# Tuning an antibody Fv against Ferp_1096

Our target is the UPF0248 protein Ferp_1096, from Archaeoglobales.

Target sequence: MRKYSLRDLINKVIWHPELDRKKLEIRFIDRPEGVSAIRGDEIEEVGHKFVFAHVPIPYHRIVEVRYDGKVIWRKGEKVDLSRI

Starting Fv, with each chain numbered sequentially: VH: DVQLQESGPSLVKPSQTLSLTCSVTGDSISSGAWSWIRKFPGNRLEYMGFVFVEGTTYYNPSLKSRISITRDTSKNQYYLDLNSVTTEDTATYYCANLQNFYWGQGTLVTVSA VL: DIVLTQSPATLSVTPGNSVSLSCRASQSVSTYLHWYQQKSHESPRLLIKYASTLESGIPSRFSGSGSGTDFTLSINSVETEDFGMYFCQQNKGSLQTFGGGTKLEIK

A model of the two together, with the target as the first chain:
Amino acid sequence: MRKYSLRDLINKVIWHPELDRKKLEIRFIDRPEGVSAIRGDEIEEVGHKFVFAHVPIPYHRIVEVRYDGKVIWRKGEKVDLSRI
Amino acid sequence: DVQLQESGPSLVKPSQTLSLTCSVTGDSISSGAWSWIRKFPGNRLEYMGFVFVEGTTYYNPSLKSRISITRDTSKNQYYLDLNSVTTEDTATYYCANLQNFYWGQGTLVTVSA
Amino acid sequence: DIVLTQSPATLSVTPGNSVSLSCRASQSVSTYLHWYQQKSHESPRLLIKYASTLESGIPSRFSGSGSGTDFTLSINSVETEDFGMYFCQQNKGSLQTFGGGTKLEIK
């Protein structure tokens, strides 16, 4: 059984034929103001170390991922691809 | 440094199954979407489908009854099987990861009696 | 299916002149539209990603513009090494599609 990464979860939403990237929301620590969010349709590239939108977002700064308003991952949890 | 390399026969007879292998180095195929694309004579490109995390596949509806994309993560390889080929399947076949814009070198497969 | 229509099919140009290549999508692809060059016997070479972002290592004479359904690849002062096929590709949905291509040839 393979363990999945946060990159795998984000890529599933972006590429899966039954999912809509516009419903993806990535919440991340944004200096100095705490937490910011981007939607999946703002993502340009899901790299090995960063999610790229207007700025690079390191995976370690991502605290929560939501799909269609529902939390599908929080920092500290194992990634579970079956939840989406 | 990511490299993709297609391998397989260059000649296949009509009604047979076209089978190709993509060998990947520099990245794991268990992450991301790994695709097959073909270029026909006349330079038309057709996206064939991908295999994805969990082994989930997506196939171009035009090929759905004939195509199978599988993988072996222990070998870091993924495969194309295209059944019941005709001369219209003659094309250059590419493996690719279009999320990160990686392309293989391409392999010409001719379907001829 | 999102159909990408490229025009013109063939474009003859004298080196030193500038050209524009069109790609039109049958429905909005937002900015998920990418441009490739493909020379004979080579793999596609990414030029522009996400409509307007120049790929690293690509000469600045290449540029892209547009969003939604209408996209343009511009080549300023065409060089002889620029001739070949040019394709647009969209990846908004799982079924990715390519345009029919524009052949750029030396006049």

Every structure and binding effect here is computed rather than measured.

## Step 1

We begin with four mutations: VH Phe50 to Leu, Leu98 to Asp and Gln99 to Met, plus VL Ser94 to Gln. Phe50 grazes target Trp15, while Leu98 has no steady partner. Gln99 hydrogen-bonds to target Asn11 and packs against Trp15, and Ser94 contacts the target's Trp15 backbone and Pro17.

According to the prediction, this set makes the binder worse at holding the target. No reliable pose emerges to explain why, and we keep the starting design as our baseline.

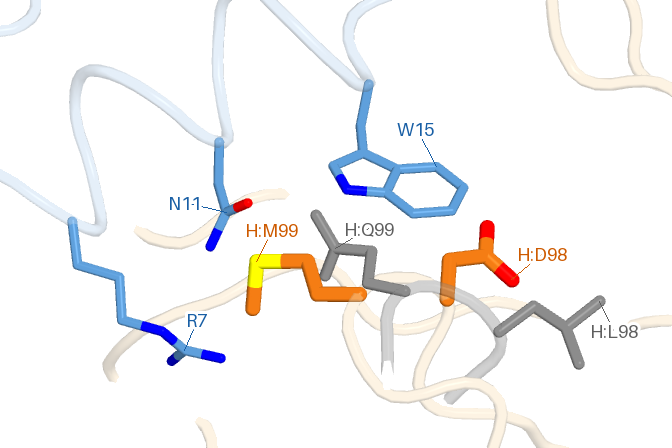
VH Gln99 to Met and Leu98 to Asp, with old side chains gray, new ones orange, and target Arg7, Asn11 and Trp15 blue. Each close-up shows one of several predicted models, with close polar atoms joined by dashes; some don't hold up in repeat predictions, and the text doesn't count them.

## Step 2

Next is VL Thr31 to Lys, in CDR-L1, where threonine makes no steady contact.

Our computed read is that it helps binding, so it joins the baseline. Lysine packs against target Glu44 and forms a salt bridge, although VL Lys49 loses its own to target Glu45. A long, positive side chain probably suits this acidic strand.

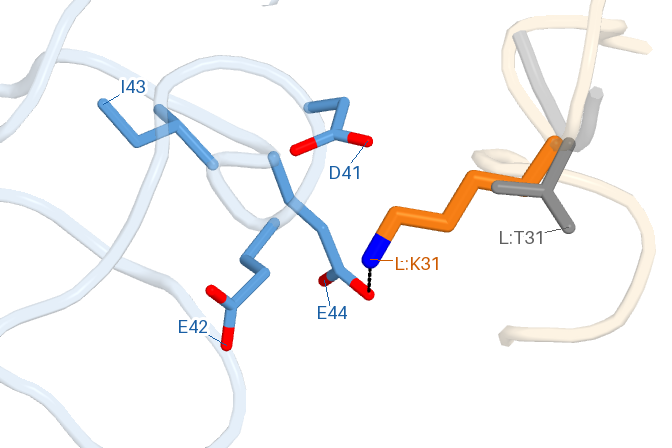
VL Thr31 to Lys, with target Asp41 through Glu44.

## Step 3

Now we change VH Ser30 to Glu, Phe50 to Leu, Thr56 to Ile and Gln99 to Gly. Ser30 hydrogen-bonds to target Arg2, and Thr56 brushes target His16. Phe50 skims target Trp15, while Gln99 packs against it.

Against the baseline, this variant wins on predicted affinity by a wide margin, and we keep all four. Glu30 forms a salt bridge with Arg2 and Ile56 packs on His16, while Leu50 and Gly99 make only glancing contact. Charge pairing and added nonpolar contact could each contribute.

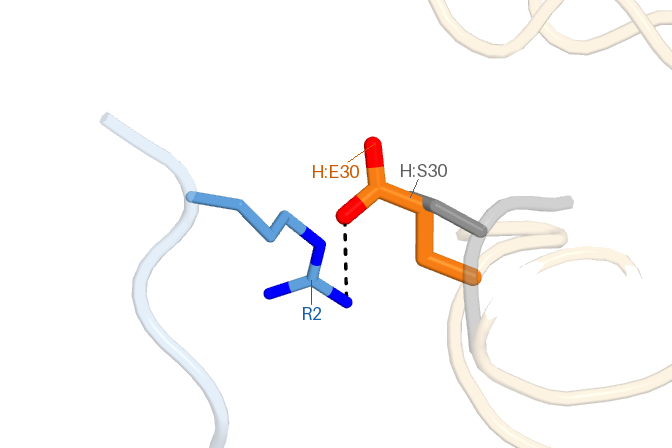
VH Ser30 to Glu, with target Arg2.

## Step 4

Here we take VH Phe52 to Tyr and Glu54 to Ser, with VL Gly93 to Ser and Ser94 to Thr. Phe52 lies against target Lys12, Trp15 and His16. Glu54 pairs with Lys12 and packs on target Tyr4 and Leu81. Gly93 skims target Ile14 and Trp15, and Ser94 touches target Pro17.

The predicted effect is strongly unfavorable for binding, so the baseline stays. There is no dependable pose, leaving removal of the Lys12 salt bridge as only one possible cause.

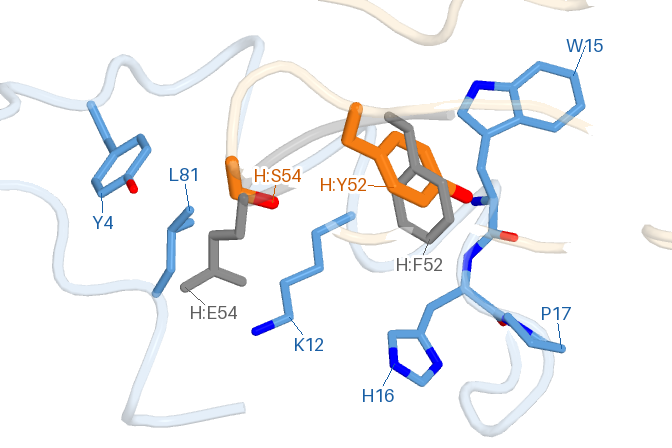
VH Phe52 to Tyr and Glu54 to Ser, overlaid on the earlier pose, with target Tyr4, Lys12, Trp15, His16, Pro17 and Leu81.

## Step 5

Consider VH Glu30 to Trp, replacing the CDR-H1 residue that forms a salt bridge with target Arg2.

Engineered into the baseline, this mutation greatly loosens modelled binding, and we drop it. Tryptophan packs on target Arg2 and Tyr4, but the charge pair disappears and VH Ile56 leaves target His16. The bulky ring may shift the fit.

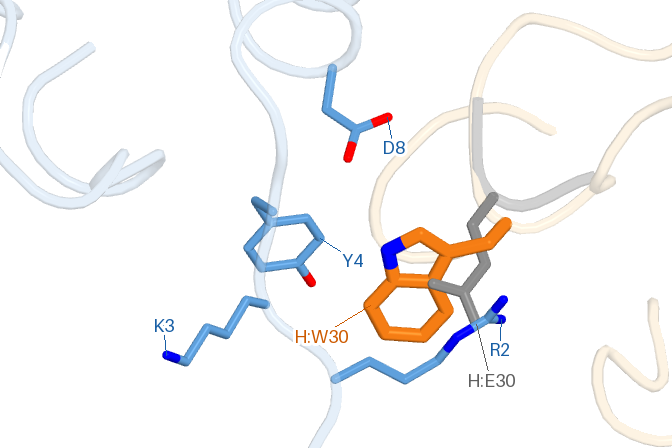
VH Glu30 to Trp, with target Arg2, Lys3, Tyr4 and Asp8.

## Step 6

In CDR-H3, we try VH Asn100 to Gln. Asparagine hydrogen-bonds to target Arg7, Glu45 and the Val46 backbone.

The mutation appears inconsequential for predicted binding, so asparagine stays. Glutamine retains Arg7 and Glu45 but loses Val46, suggesting that an amide of either length serves.

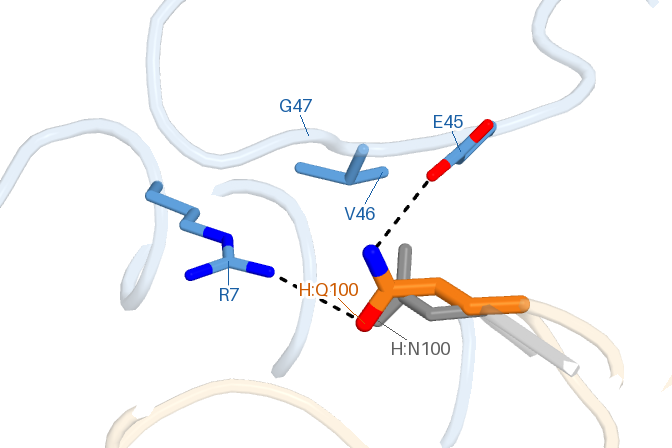
VH Asn100 to Gln, with target Arg7, Glu45, Val46 and Gly47.

## Step 7

Now come VH Ala33 to Ile and Tyr58 to His. These residues rest against target Trp15 and Pro17, respectively.

The prediction has this pair holding the target better, and both enter the baseline. Each keeps its partner. Isoleucine may fill the space beside the tryptophan ring more fully, but we cannot separate its effect from histidine's.

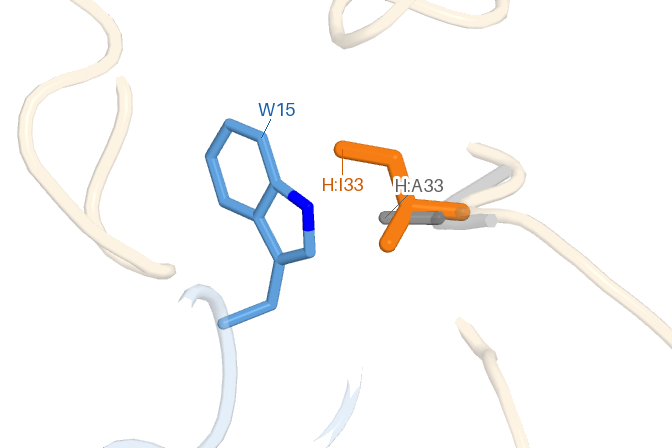
VH Ala33 to Ile, with target Trp15.

## Step 8

We stay beside target Trp15 for VH Ile33 to Phe.

In the calculation, this seems to hurt binding badly, so we keep isoleucine. Phenylalanine still packs on Trp15, and the contacts alone don't explain the drop. Perhaps its rigid ring is too large here.

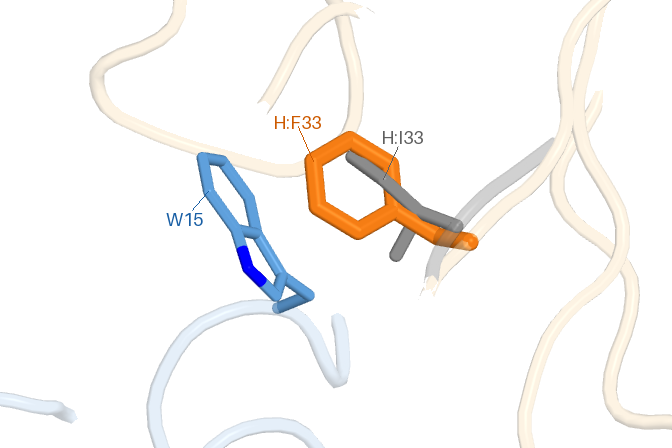
VH Ile33 to Phe, with target Trp15.

## Step 9

We combine VH Ile56 to Thr with VL Tyr32 to Thr and Gly93 to Val. Ile56 packs on target His16, and Gly93 grazes target Ile14 and Trp15. Tyr32 hydrogen-bonds to target Arg21 and the backbone of Asp41 and Ile43.

This variant loses heavily to the baseline on predicted affinity and is discarded. Thr32 has no steady contact, Thr56 and Val93 only brush the target, and VL Lys31 loses target Glu44. Threonine is probably too short to replace tyrosine, though all three mutations may contribute.

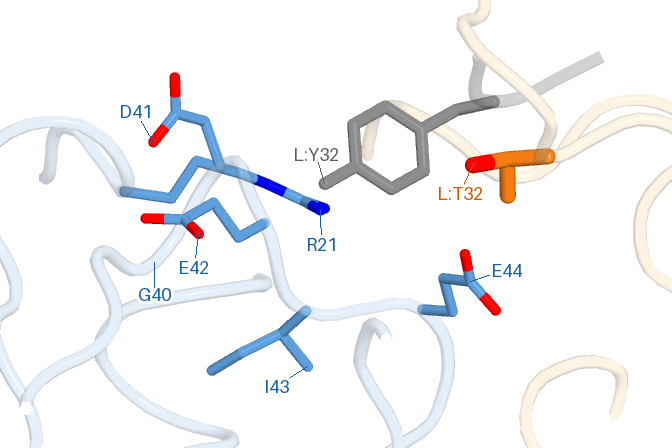
VL Tyr32 to Thr, with target Arg21 and Gly40 through Glu44.

## Step 10

Next are VH Asp27 to Tyr, VH Phe52 to Val and VL Tyr50 to Phe. Asp27 hydrogen-bonds to target His48, and Phe52 packs on target Trp15 and His16. Tyr50 lies along target Glu44 and Glu45, bonding to the Glu44 backbone.

The computed effect on binding is unfavorable, so the baseline stands. Tyr27 loses His48, Val52 merely skims Trp15, and VL Phe50 packs on Glu44 without the hydrogen bond. Lost polar contacts and thinner packing are both plausible causes.

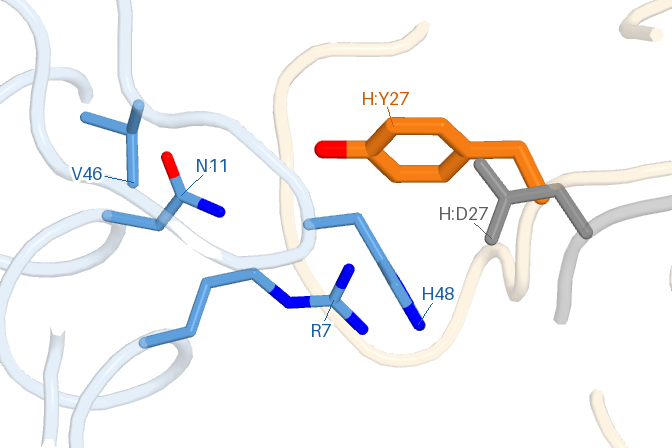
VH Asp27 to Tyr, with target Arg7, Asn11, Val46 and His48.

## Step 11

Take VH Val53 to Ser, in CDR-H2. Valine nestles against target Tyr4, Asp8 and Lys12.

Built into the baseline, it sharply weakens predicted binding, and valine stays. Serine only grazes Lys12. Despite the charged neighbors, this spot seems to need nonpolar packing.

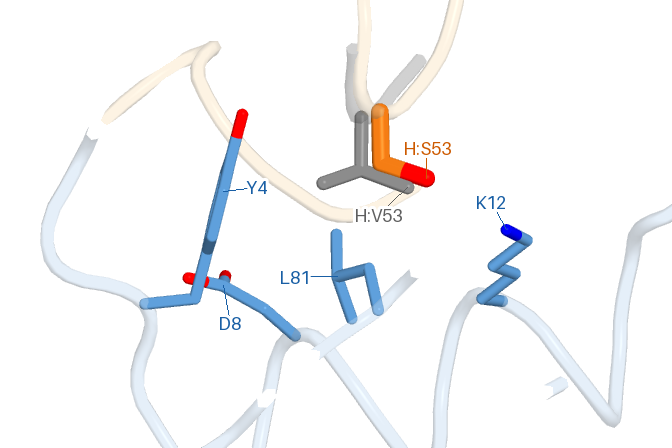
VH Val53 to Ser, with target Tyr4, Asp8, Lys12 and Leu81.

## Step 12

Now we restore three starting residues: VH Glu30 to Ser, Leu50 to Phe and Gly99 to Gln. Glu30 pairs with target Arg2, Leu50 has no steady contact, and Gly99 skims target Trp15 and Glu45.

The set appears beneficial to modelled binding and becomes the baseline. Ser30 only brushes target Asp8, but Phe50 and Gln99 pack on Trp15, and Gln99 hydrogen-bonds to target Asn11. Enclosing Trp15 may outweigh the lost salt bridge. Of the step 3 mutations, only Ile56 remains.

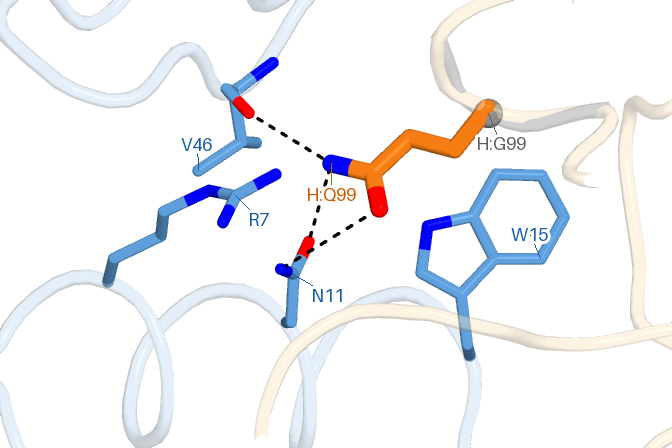
VH Gly99 to Gln, with target Arg7, Asn11, Trp15 and Val46.

## Step 13

We change VH Ser31 to Tyr and Thr57 to Pro, with VL Lys31 to Asn and Ser94 to Asp. Ser31 hydrogen-bonds to target Asp8, and Thr57 grazes target Pro17. Lys31 engages target Glu44 and the Glu42 backbone, while Ser94 contacts the Trp15 backbone and Pro17.

According to the prediction, this variant holds the target far worse, so we set it aside. Without a trustworthy pose, we cannot assign a cause.

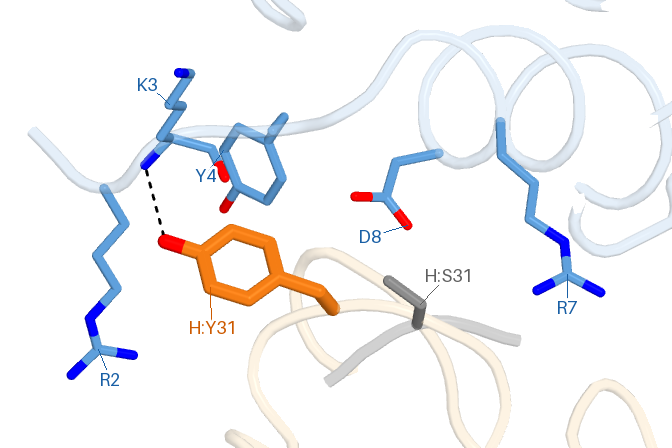
VH Ser31 to Tyr, with target Arg2, Lys3, Tyr4, Arg7 and Asp8.

## Step 14

Here are VL Lys31 to Pro and Ser94 to Gly, replacing the partners of target Glu44 and the Trp15 backbone.

In the model, the pair seems to hurt binding, and neither is kept. Proline makes no steady contact, and glycine only skims target Ile14 and Trp15. The missing salt bridge and hydrogen bonds likely matter.

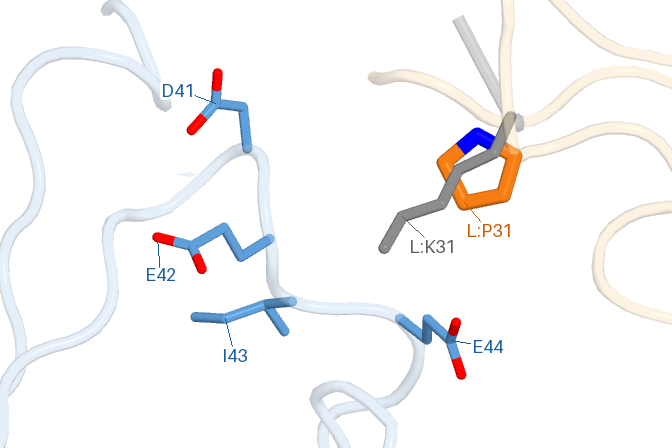
VL Lys31 to Pro, with target Asp41 through Glu44.

## Step 15

Consider VH Ile33 to Leu. Isoleucine currently packs against target Asn11 and Trp15.

Against the baseline, this variant loses badly on predicted affinity, so isoleucine stays. Leucine keeps Trp15 but loses Asn11, and VH Phe50 stops packing on Trp15. As these side chains are isomers, shape is the likely issue.

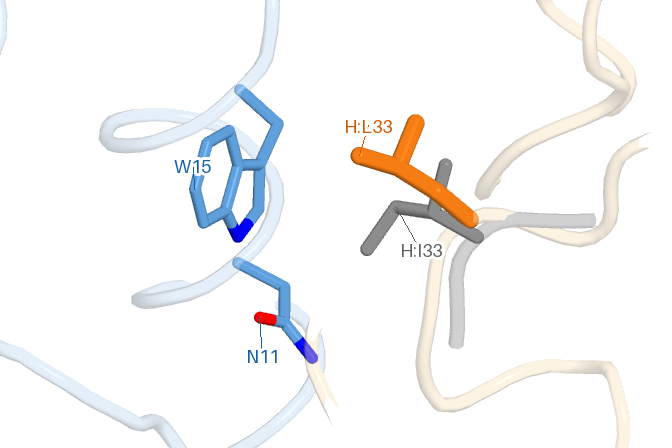
VH Ile33 to Leu, with target Asn11 and Trp15.

## What this target wants

Our best design comes from step 12 and carries VH Ile33, Ile56 and His58, plus VL Lys31. It is predicted to bind far better than the start, with a confidently modelled interface.

Final sequence: VH: DVQLQESGPSLVKPSQTLSLTCSVTGDSISSGIWSWIRKFPGNRLEYMGFVFVEGITHYNPSLKSRISITRDTSKNQYYLDLNSVTTEDTATYYCANLQNFYWGQGTLVTVSA VL: DIVLTQSPATLSVTPGNSVSLSCRASQSVSKYLHWYQQKSHESPRLLIKYASTLESGIPSRFSGSGSGTDFTLSINSVETEDFGMYFCQQNKGSLQTFGGGTKLEIK

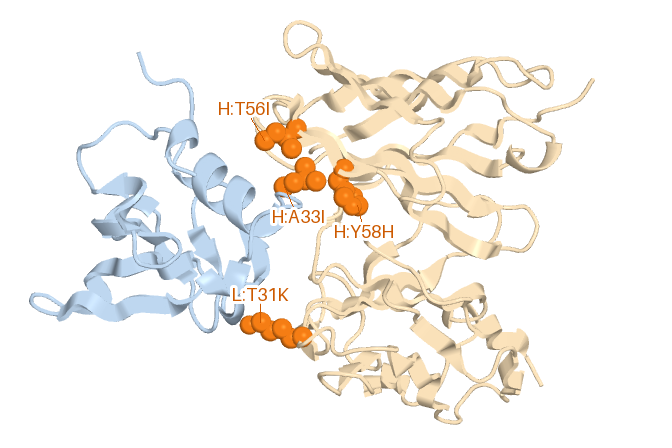
The final complex, with target pale blue, binder pale orange and side chains that differ from the start as orange spheres.

The predictions favor surrounding target Trp15 with VH Ile33, aromatic rings at VH 50 and 52, and VH Gln99. Nearby, they favor nonpolar VH Val53 against target Tyr4, Asp8 and Lys12, with VH Ile56 on target His16 and VH His58 on target Pro17.

For the target's acidic stretch, they favor a positive side chain at VL 31 and hydrogen-bonding tyrosines at VL 32 and 50. They also retain acidic VH Glu54 and Asp27 opposite target Lys12 and His48, serines at VH 31 and VL 94, and an amide at VH 100. Many of these preferences rest on grouped mutations and remain tentative.

The clearest choices to avoid, each tested alone in the model, are tryptophan at VH 30, phenylalanine or leucine at VH 33, and serine at VH 53.